A glutamate projecting from a helix, with alanines beside it and a proline and an isoleucine on the adjoining loop, marked the site examined here. The target was a Hedgehog/Intein (Hint) domain-containing protein from Alphaproteobacteria.

Target sequence: MALSFPLTHAQFWGLLPISSCIFDPREAVTSSRTRGGQTLRAERAARLWAAEVRLGPMIPAEAAAVLPLINLLRGGAGSFMASDPMRQAPRNDPAGTALGSAAPSISALSSNSRELALKGLPSGYMLQRGDLLAFSYGTSPIRYALHQIVNASVKANASGITPNIEVVPPIRPGAVVDAAVSLIQPACKMEIEPGSYQAGSLRSGGLVEGVSFSIQQTLR

The starting design was a minibinder of 92 residues: MDKEKLKKSIDLVMEYAKDQDEVKDHYWFYDEEELEDGEIEYILGISLELKDGGFARVLIEGNESEFKRQLDKFIDFAEKNYDNILDYLLHN

Backbone model:
Amino acid sequence: MALSFPLTHAQFWGLLPISSCIFDPREAVTSSRTRGGQTLRAERAARLWAAEVRLGPMIPAEAAAVLPLINLLRGGAGSFMASDPMRQAPRNDPAGTALGSAAPSISALSSNSRELALKGLPSGYMLQRGDLLAFSYGTSPIRYALHQIVNASVKANASGITPNIEVVPPIRPGAVVDAAVSLIQPACKMEIEPGSYQAGSLRSGGLVEGVSFSIQQTLR
Amino acid sequence: MDKEKLKKSIDLVMEYAKDQDEVKDHYWFYDEEELEDGEIEYILGISLELKDGGFARVLIEGNESEFKRQLDKFIDFAEKNYDNILDYLLHN
């Protein structure tokens, strides 16, 4: 059977021996100038997450497991779910143990598009600046939001509800209250940027080194 | 390089792998590369292929002193924490 896109974490991202990868919320603001020389700024495109991914040295069996998938994906065929290896869980709950089986969801969405509140958290659950959260929205296609918390800290109250949380990038239209929120391995849909692939080289004894590529979030 | 310690590190992981239901196969790689200035860079990789298609591995590399330090540290961990070798390989 042909693979179905986006590839899951288990199908691609989780197989990679990543040595370097940090997600960056790329600036998307477009600027133009009037004939009088004034700069006009307008936000015309979504701010999309991007990363440069470098893989560590690979034994031939490891390379055989991942390189064909990279070749498939970089050919423009598909997409995959990816999470920031440096930010897999809230800093105050790195193993996810305090969250446990809780199923947080969106409690409220602010009209300012920069804030949301969560519910369904354990009482007193702490989120901190830099923590990531993710949720899906939309239909045809389903889209995947990934946001970074900018508040120094936020705690759920006794009912498991947070105050407003400010996030970056801004929340896009189509997000809804009650959407399930991932705090553990929060991910978004990515594609490999065309032309970014470096094949690496063979070290004596058969070790493959220097494989790298760039990824960018896609809304399609 | 201390070949007995190299063999020991590999054997510890290989014996562990035989006991683990989620391990499909195992691999290792060792090499010494002489750099242009005459210094030798060492590398040891030990990898477990899991039935779900992933890999759990340790990679030890550096000049002679750094490689020895890492190798000694790994052997000490693996001998004292045999039941946790897979977790170590997944996070290192």
């Amino acid at each position: 059977m042909a693979l179905s896109f986006p590839l899951t974490h288990a199908q691609f991202w989780g197989l990679l021996p990543i040595s370097s990868c940090i997600f960056d919320p790329r600036e998307a603001v477009t600027s133009s100038r009037t004939r009088g020389g004034q700069t006009l700024r307008a936000e015309r495109a979504a701010r999309l997450w991007a990363a440069e991914v470098r893989l560590g040295p690979m034994i031939p069996a490891e390379a055989a497991a991942v390189l064909p998938l990279i070749n498939l994906l970089r050919g423009g065929a598909g997409s995959f779910m990816a999470s920031d290896p440096m930010r897999q869980a809230p800093r105050n709950d790195p193993a996810g143990t305090a969250l446990g089986s809780a199923a947080p969801s969106i409690s409220a969405l602010s009209s300012n598009s920069r804030e949301l509140a969560l519910k369904g958290l354990p009482s007193g659950y702490m989120l901190q600046r830099g923590d990531l959260l993710a949720f899906s929205y939309g239909t045809s296609p389903i889209r995947y939001a990934l946001h970074q918390i900018v508040n120094a800290s936020v705690k759920a109250n006794a009912s498991g509800i947070t105050p407003n949380i400010e996030v970056v990038p801004p929340i896009r239209p189509g997000a809804v209250v009650d959407a399930a929120v991932s705090l553990i391995q929060p991910a978004c849909k990515m594609e490999i940027e065309p032309g970014s692939y470096q094949a690496g080289s063979l070290r004596s004894g058969g070790l493959v080194e220097g494989v790298s590529f760039s990824i960018q979030q896609t809304l399609r | 390089m201390d070949k007995e310690k190299l063999k020991k590190s590999i054997d510890l992981v290989m014996e562990y792998a035989k006991d683990q239901d989620e391990v499909k196969d195992h691999y290792w790689f060792y090499d010494e590369e002489e750099l242009e200035d005459g210094e030798i860079e060492y590398i040891l990789g030990i990898s477990l292929e899991l039935k779900d298609g992933g890999f759990a591995r340790v990679l030890i590399e550096g000049n002679e002193s750094e490689f020895k330090r890492q190798l000694d540290k790994f052997i000490d961990f693996a001998e004292k924490n045999y039941d946790n070798i897979l977790d170590y390989l997944l996070h290192n």

All complexes were modelled, and the binding outcomes drawn from them were predictions rather than measurements. The binder met the site with three strands. Each variant was built on, and compared with, the best design so far, called the incumbent.

The first design carried E33→D + F55→K. Binder E33, on the first strand, had formed a salt bridge with target R203, while F55, on the third, had rested against target A61, E62 and A65. If tested, the variant was expected to fall behind the incumbent. It could not be placed reliably on the target. A shorter acid or a charge in place of the ring could each have been responsible.

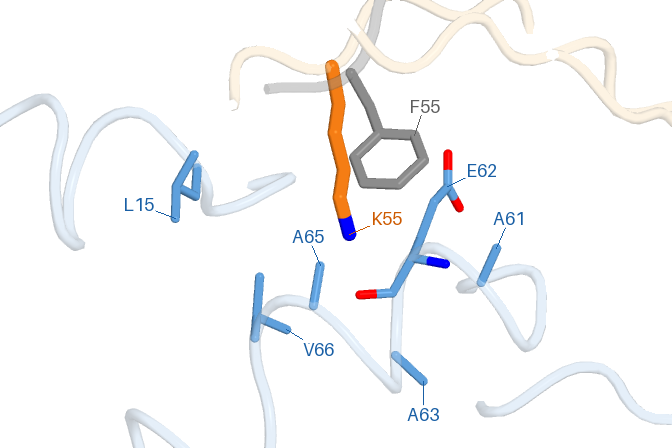
F55→K laid onto the earlier pose, with the old side chain gray, the new one orange and target residues, including A61, E62 and A65, blue. Here and below, any dashes link polar atoms that lie close in one sampled model; the text follows the consensus of the predictions, so the two can differ.

S47→K replaced a second-strand serine that had hydrogen-bonded to target E62. Binding was predicted to be weaker than the incumbent's, and the binder's placement was uncertain. Although lysine complements glutamate in charge, it was probably too long for a space that suited serine.

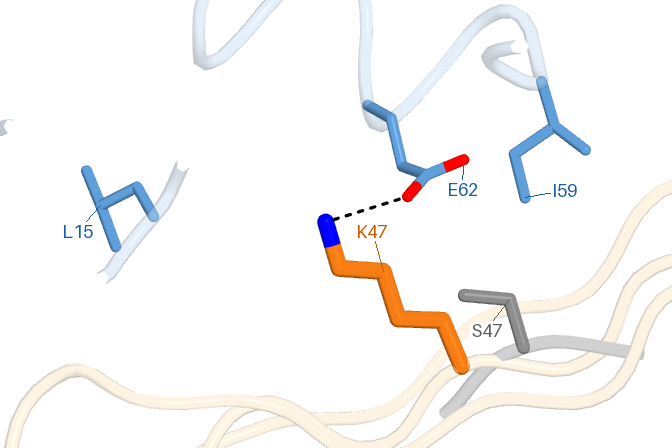
S47→K with target L15, I59 and E62.

S47→N + R57→K altered the same serine and a third-strand arginine. Binder R57 had touched target P17 and E62, formed a salt bridge with the latter and hydrogen-bonded to the backbone of target P57. So mutated, the binder was expected to engage less readily. No dependable complex emerged. Lysine keeps the charge but lacks arginine's broad array of hydrogen-bond donors, a plausible cost that could not be separated from that of the asparagine.

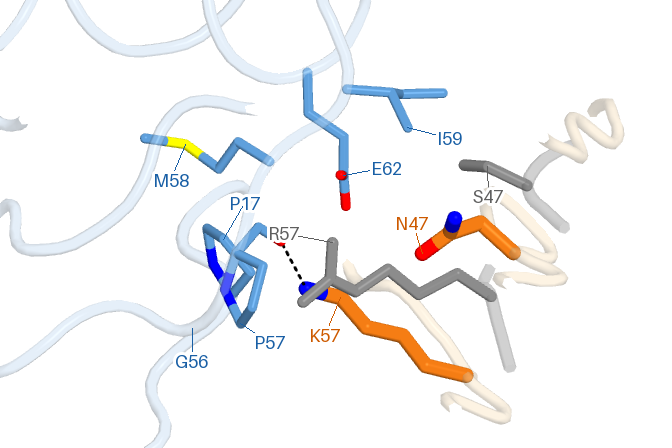
S47→N + R57→K with target P17, P57, I59 and E62.

G54→L added a side chain to the third strand where glycine had only grazed target L15. The computed affinity was about the same, and the incumbent was retained. Leucine did settle against target L15, but this nonpolar contact apparently added little.

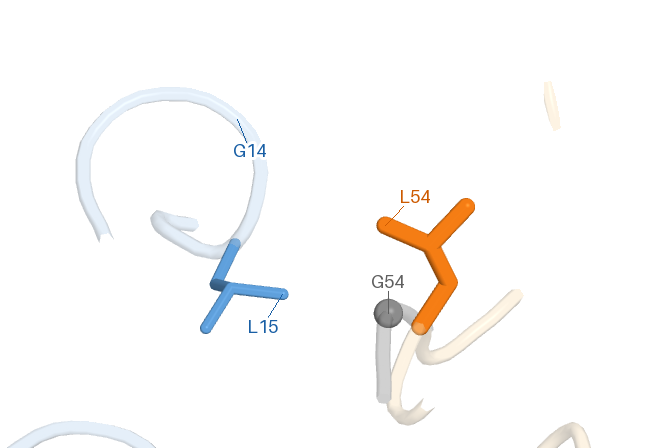
G54→L with target G14 and L15.

I43→Y + R57→Y changed a second-strand isoleucine that had lain against target R203 and L207, along with the arginine linking target E62 to the P57 backbone. The predicted verdict was unfavorable, and the binding geometry was unresolved. Tyrosine could not have replaced the salt bridge, though added bulk at binder position 43 may also have mattered.

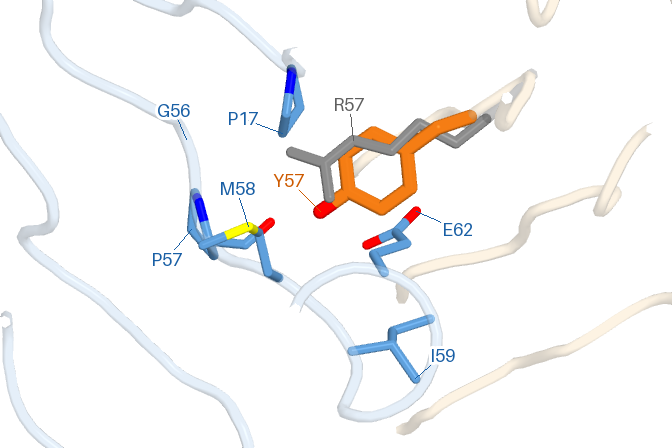
R57→Y superimposed on the earlier pose, with target P17, P57 and E62.

F29→P + F55→Y exchanged two binder rings, the first in contact with target I59, G205 and L207, the second with the helix bearing E62. In a test, this design was expected to trail the incumbent. Its contacts could not be assigned. Proline removes both an aromatic surface and a backbone hydrogen-bond donor, and may have distorted the first strand; the tyrosine's share was unknown.

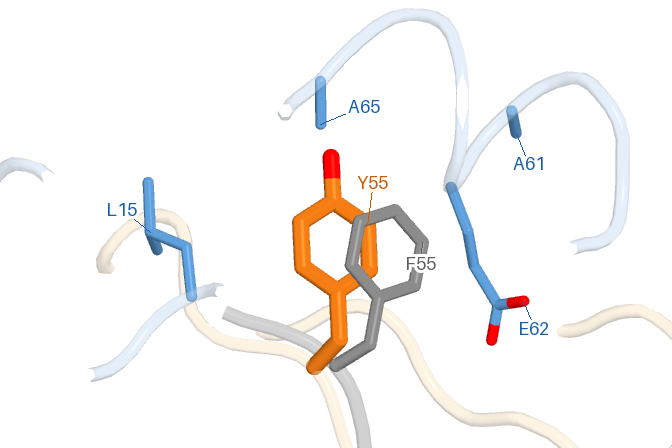
F55→Y laid onto the earlier pose, with target L15, A61, E62 and A65.

F29→S changed only the ring lying against target I59, G205 and L207. The variant was modelled as binding less strongly, without a well-defined orientation. A small polar side chain presumably left this largely nonpolar patch uncovered.

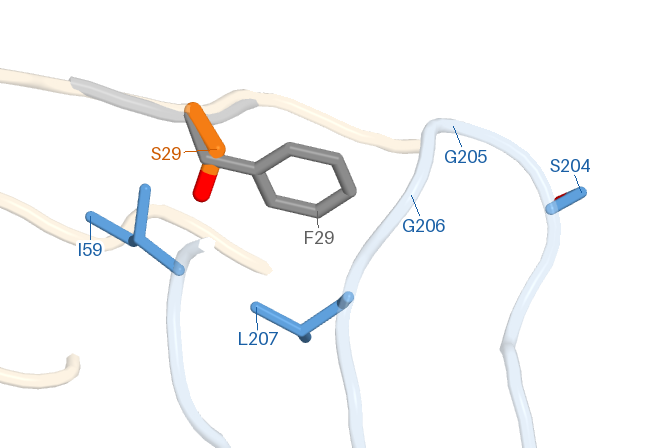
F29→S overlaid on the earlier pose, with target I59, G205 and L207.

F55→I put a branched aliphatic residue where phenylalanine had covered target A61, E62 and A65. The resulting binder was predicted to associate less readily, and no reliable arrangement was found. Hydrophobicity alone seemed insufficient, perhaps because a flat ring lies better over the small alanines of the helix.

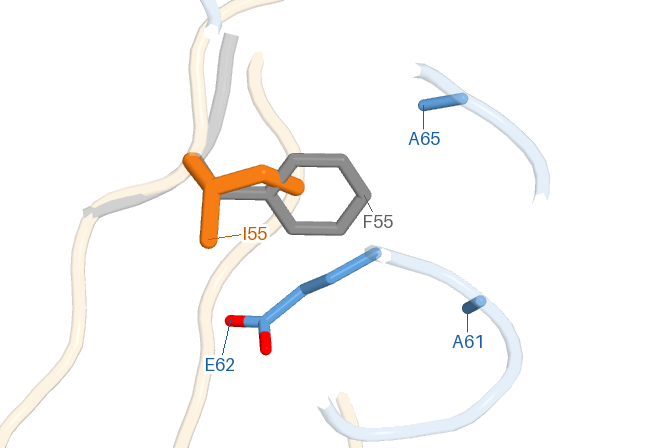
F55→I laid onto the earlier pose, with target A61, E62 and A65.

F55→Y + R57→W altered both the ring on the target helix and the arginine paired with target E62. A loss of affinity was computed, and the complex was uncertain. Tryptophan is bulky and uncharged, so a forfeited salt bridge was a likely contributor, although neither mutation was isolated.

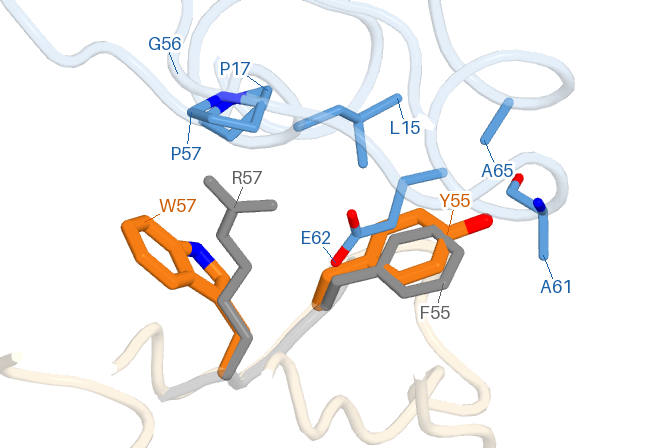
F55→Y + R57→W superimposed on the earlier pose, with target P17, P57, A61, E62 and A65.

F55→R offered a positive charge in place of the ring that had met target A61, E62 and A65. The prediction was unfavorable, with no trustworthy placement. Any attraction to the glutamate apparently failed to repay the loss of nonpolar packing.

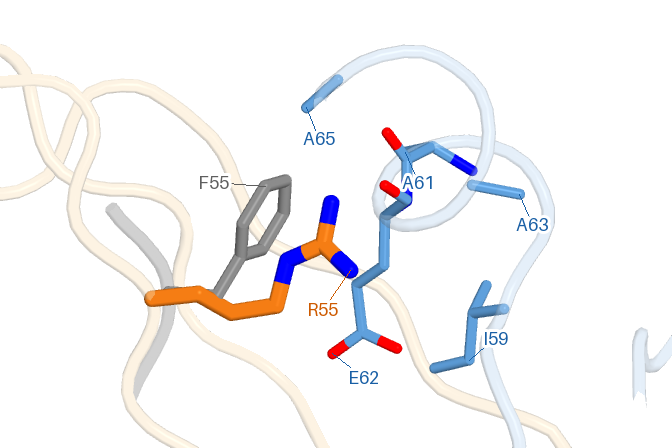
F55→R overlaid on the earlier pose, with target A61, E62 and A65.

G54→R replaced the glycine that had brushed target L15. If tested, this design was expected to come out ahead, and it became the incumbent. The arginine made only glancing contact with target G14 and L15, so the contacts did not explain the gain, particularly as leucine had packed more fully without benefit.

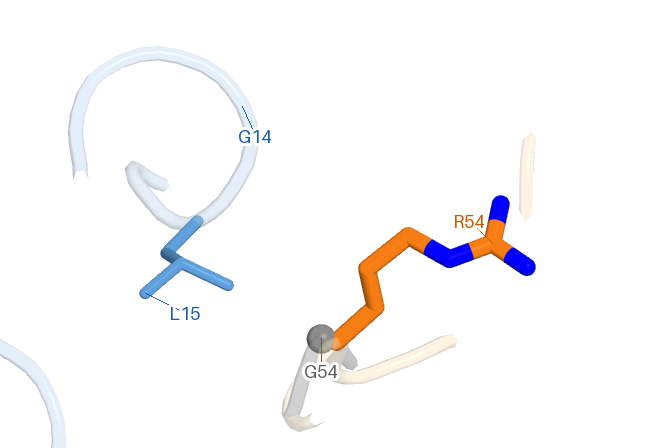
G54→R with target G14 and L15.

S47→L + F55→Y, made with binder R54 in place, changed the serine bonded to target E62 and the ring over the same helix. Binding was predicted to be far weaker, and the new contacts could not be established. Leucine's side chain cannot hydrogen-bond and may have crowded the glutamate, but the tyrosine's hydroxyl could also have been costly.

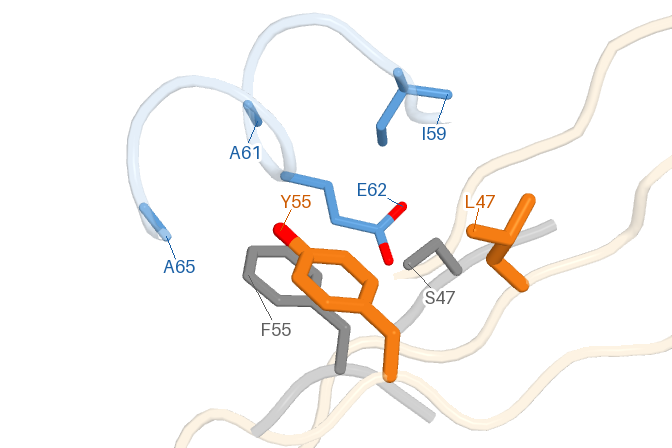
S47→L + F55→Y with target I59, A61, E62 and A65.

F29→Y + N84→K altered the ring against target I59, G205 and L207 and a binder loop residue with no persistent target contact. The binder was now predicted to engage more readily, and both mutations were carried forward. Tyrosine preserved the packing and added a hydrogen bond to the backbone of target S204, while binder D31 gained packing against target R203. Binder K84 made no lasting contact. The tyrosine was therefore the more plausible cause, although the pair was never separated.

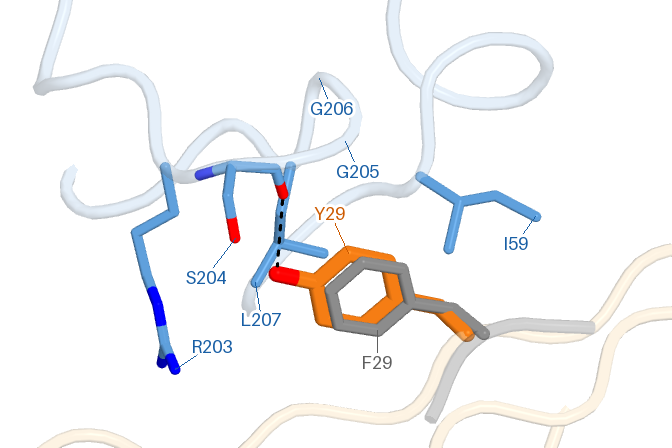
F29→Y with target I59, R203, S204, G205 and L207.

F55→H substituted a smaller, more polar ring for the one on target A61, E62 and A65. The calculation gave a large loss of affinity and no settled binding mode. Together with the isoleucine and arginine variants, this suggested that the helix required a partner both flat and nonpolar.

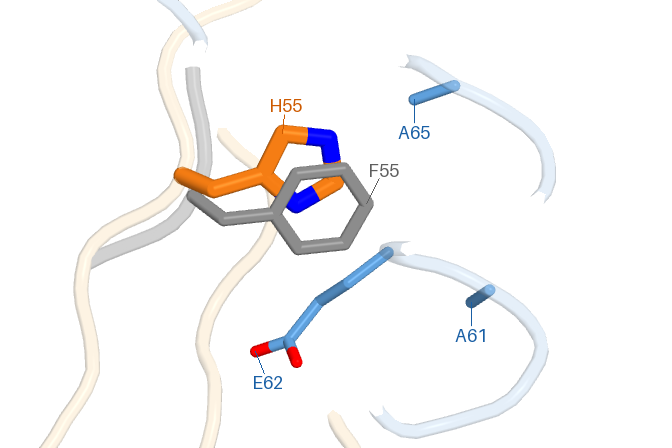
F55→H laid onto the earlier pose, with target A61, E62 and A65.

G45→I replaced a second-strand glycine that had made no consistent contact with the target. The predicted verdict was strongly favorable, and this design became the incumbent. Isoleucine packed against target P57 and I59, while binder R57 lost its contact with target P17. The new side chain probably filled a hydrophobic gap, and its β-branching may also have steadied the strand.

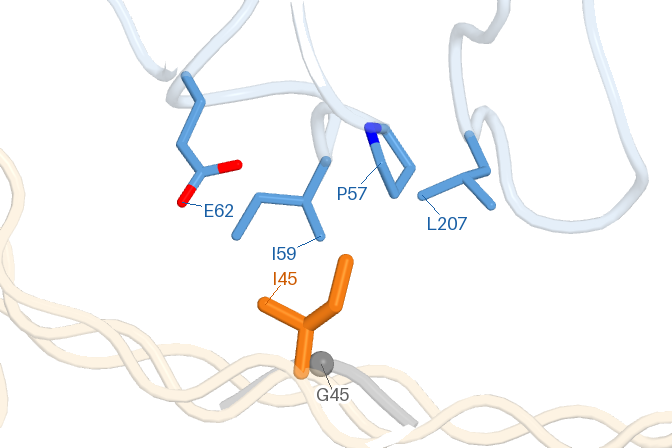
G45→I with target P57, I59, E62 and L207.

W28→F changed a first-strand residue that lacked any stable target contact. In a test, the variant was expected to finish about level with the incumbent, and it was not adopted. Phenylalanine likewise stayed out of the interface, consistent with side chains alternating between the faces of a strand. A hydrogen bond appeared between binder D31 and target S204 without evident benefit.

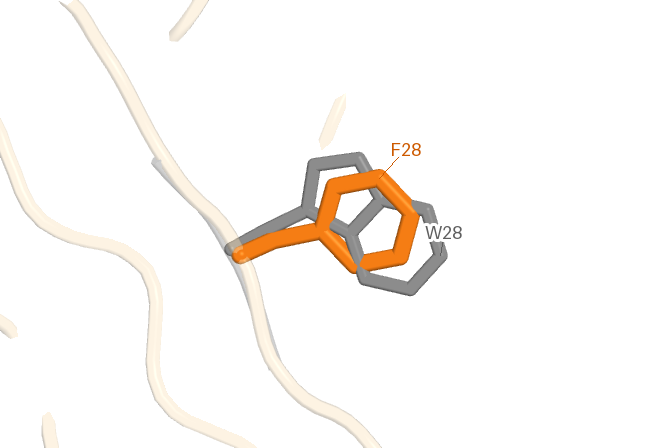
W28→F, with no target residue near enough to be drawn.

R57→V replaced the arginine that lay against target E62, paired with its charge and hydrogen-bonded to the target P57 backbone. Predicted binding was far weaker than the incumbent's, and the binder could not be positioned with confidence. Valine suits a strand but can supply neither polar interaction, which probably accounted for the loss.

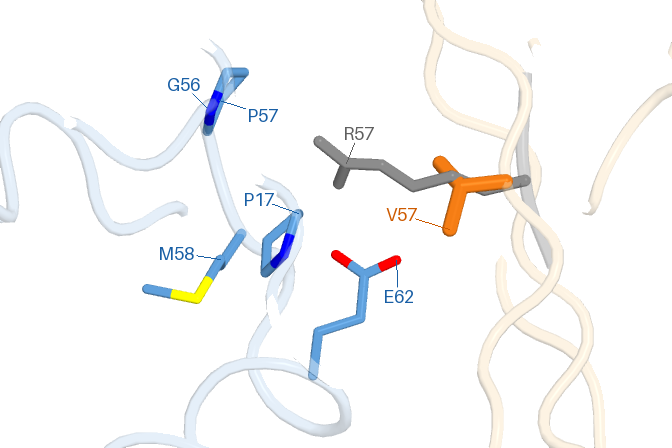
R57→V superimposed on the earlier pose, with target P17, P57 and E62.

The best design overall carried F29→Y + G45→I + G54→R + N84→K. It was predicted to bind far better than the starting design, through a confidently modelled interface.

Final sequence: MDKEKLKKSIDLVMEYAKDQDEVKDHYWYYDEEELEDGEIEYILIISLELKDGRFARVLIEGNESEFKRQLDKFIDFAEKNYDKILDYLLHN

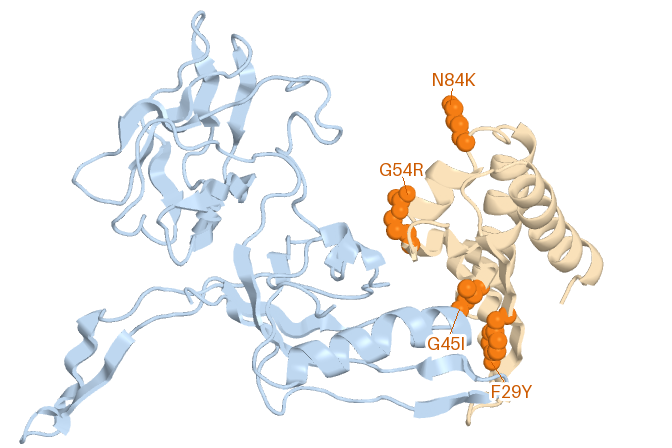
The whole final complex, with the target pale blue, the binder pale orange and side chains that differ from the start as orange spheres.

The predictions favored a binder that gave target E62 well-fitted polar partners and covered the nonpolar surface around it. Binder S47 supplied a small hydrogen-bonding group, R57 joined the glutamate to the neighboring target backbone, and F55 laid a nonpolar ring over the helix. Aliphatic residues at binder positions 43, 45 and 59 gathered on target P57, with I45 also reaching target I59, and binder Y27 covered target I59 and A61. Binder position 29 favored an aromatic ring, with tyrosine able to bond to the target S204 backbone, while the acids D31 and E33 paired with target R203. Arginine was preferred at binder position 54 for reasons that remained unclear.

The predictions argued against lysine at binder position 47, serine at 29, valine at 57, and aliphatic, charged or more polar replacements for F55. Other substitutions at these positions, including proline at 29, tyrosine at 55 and lysine at 57, lost ground only in pairs, so the case against each was less certain. Overall, the models favored preserving the contacts around target E62 while adding hydrophobic bulk against target P57 and I59.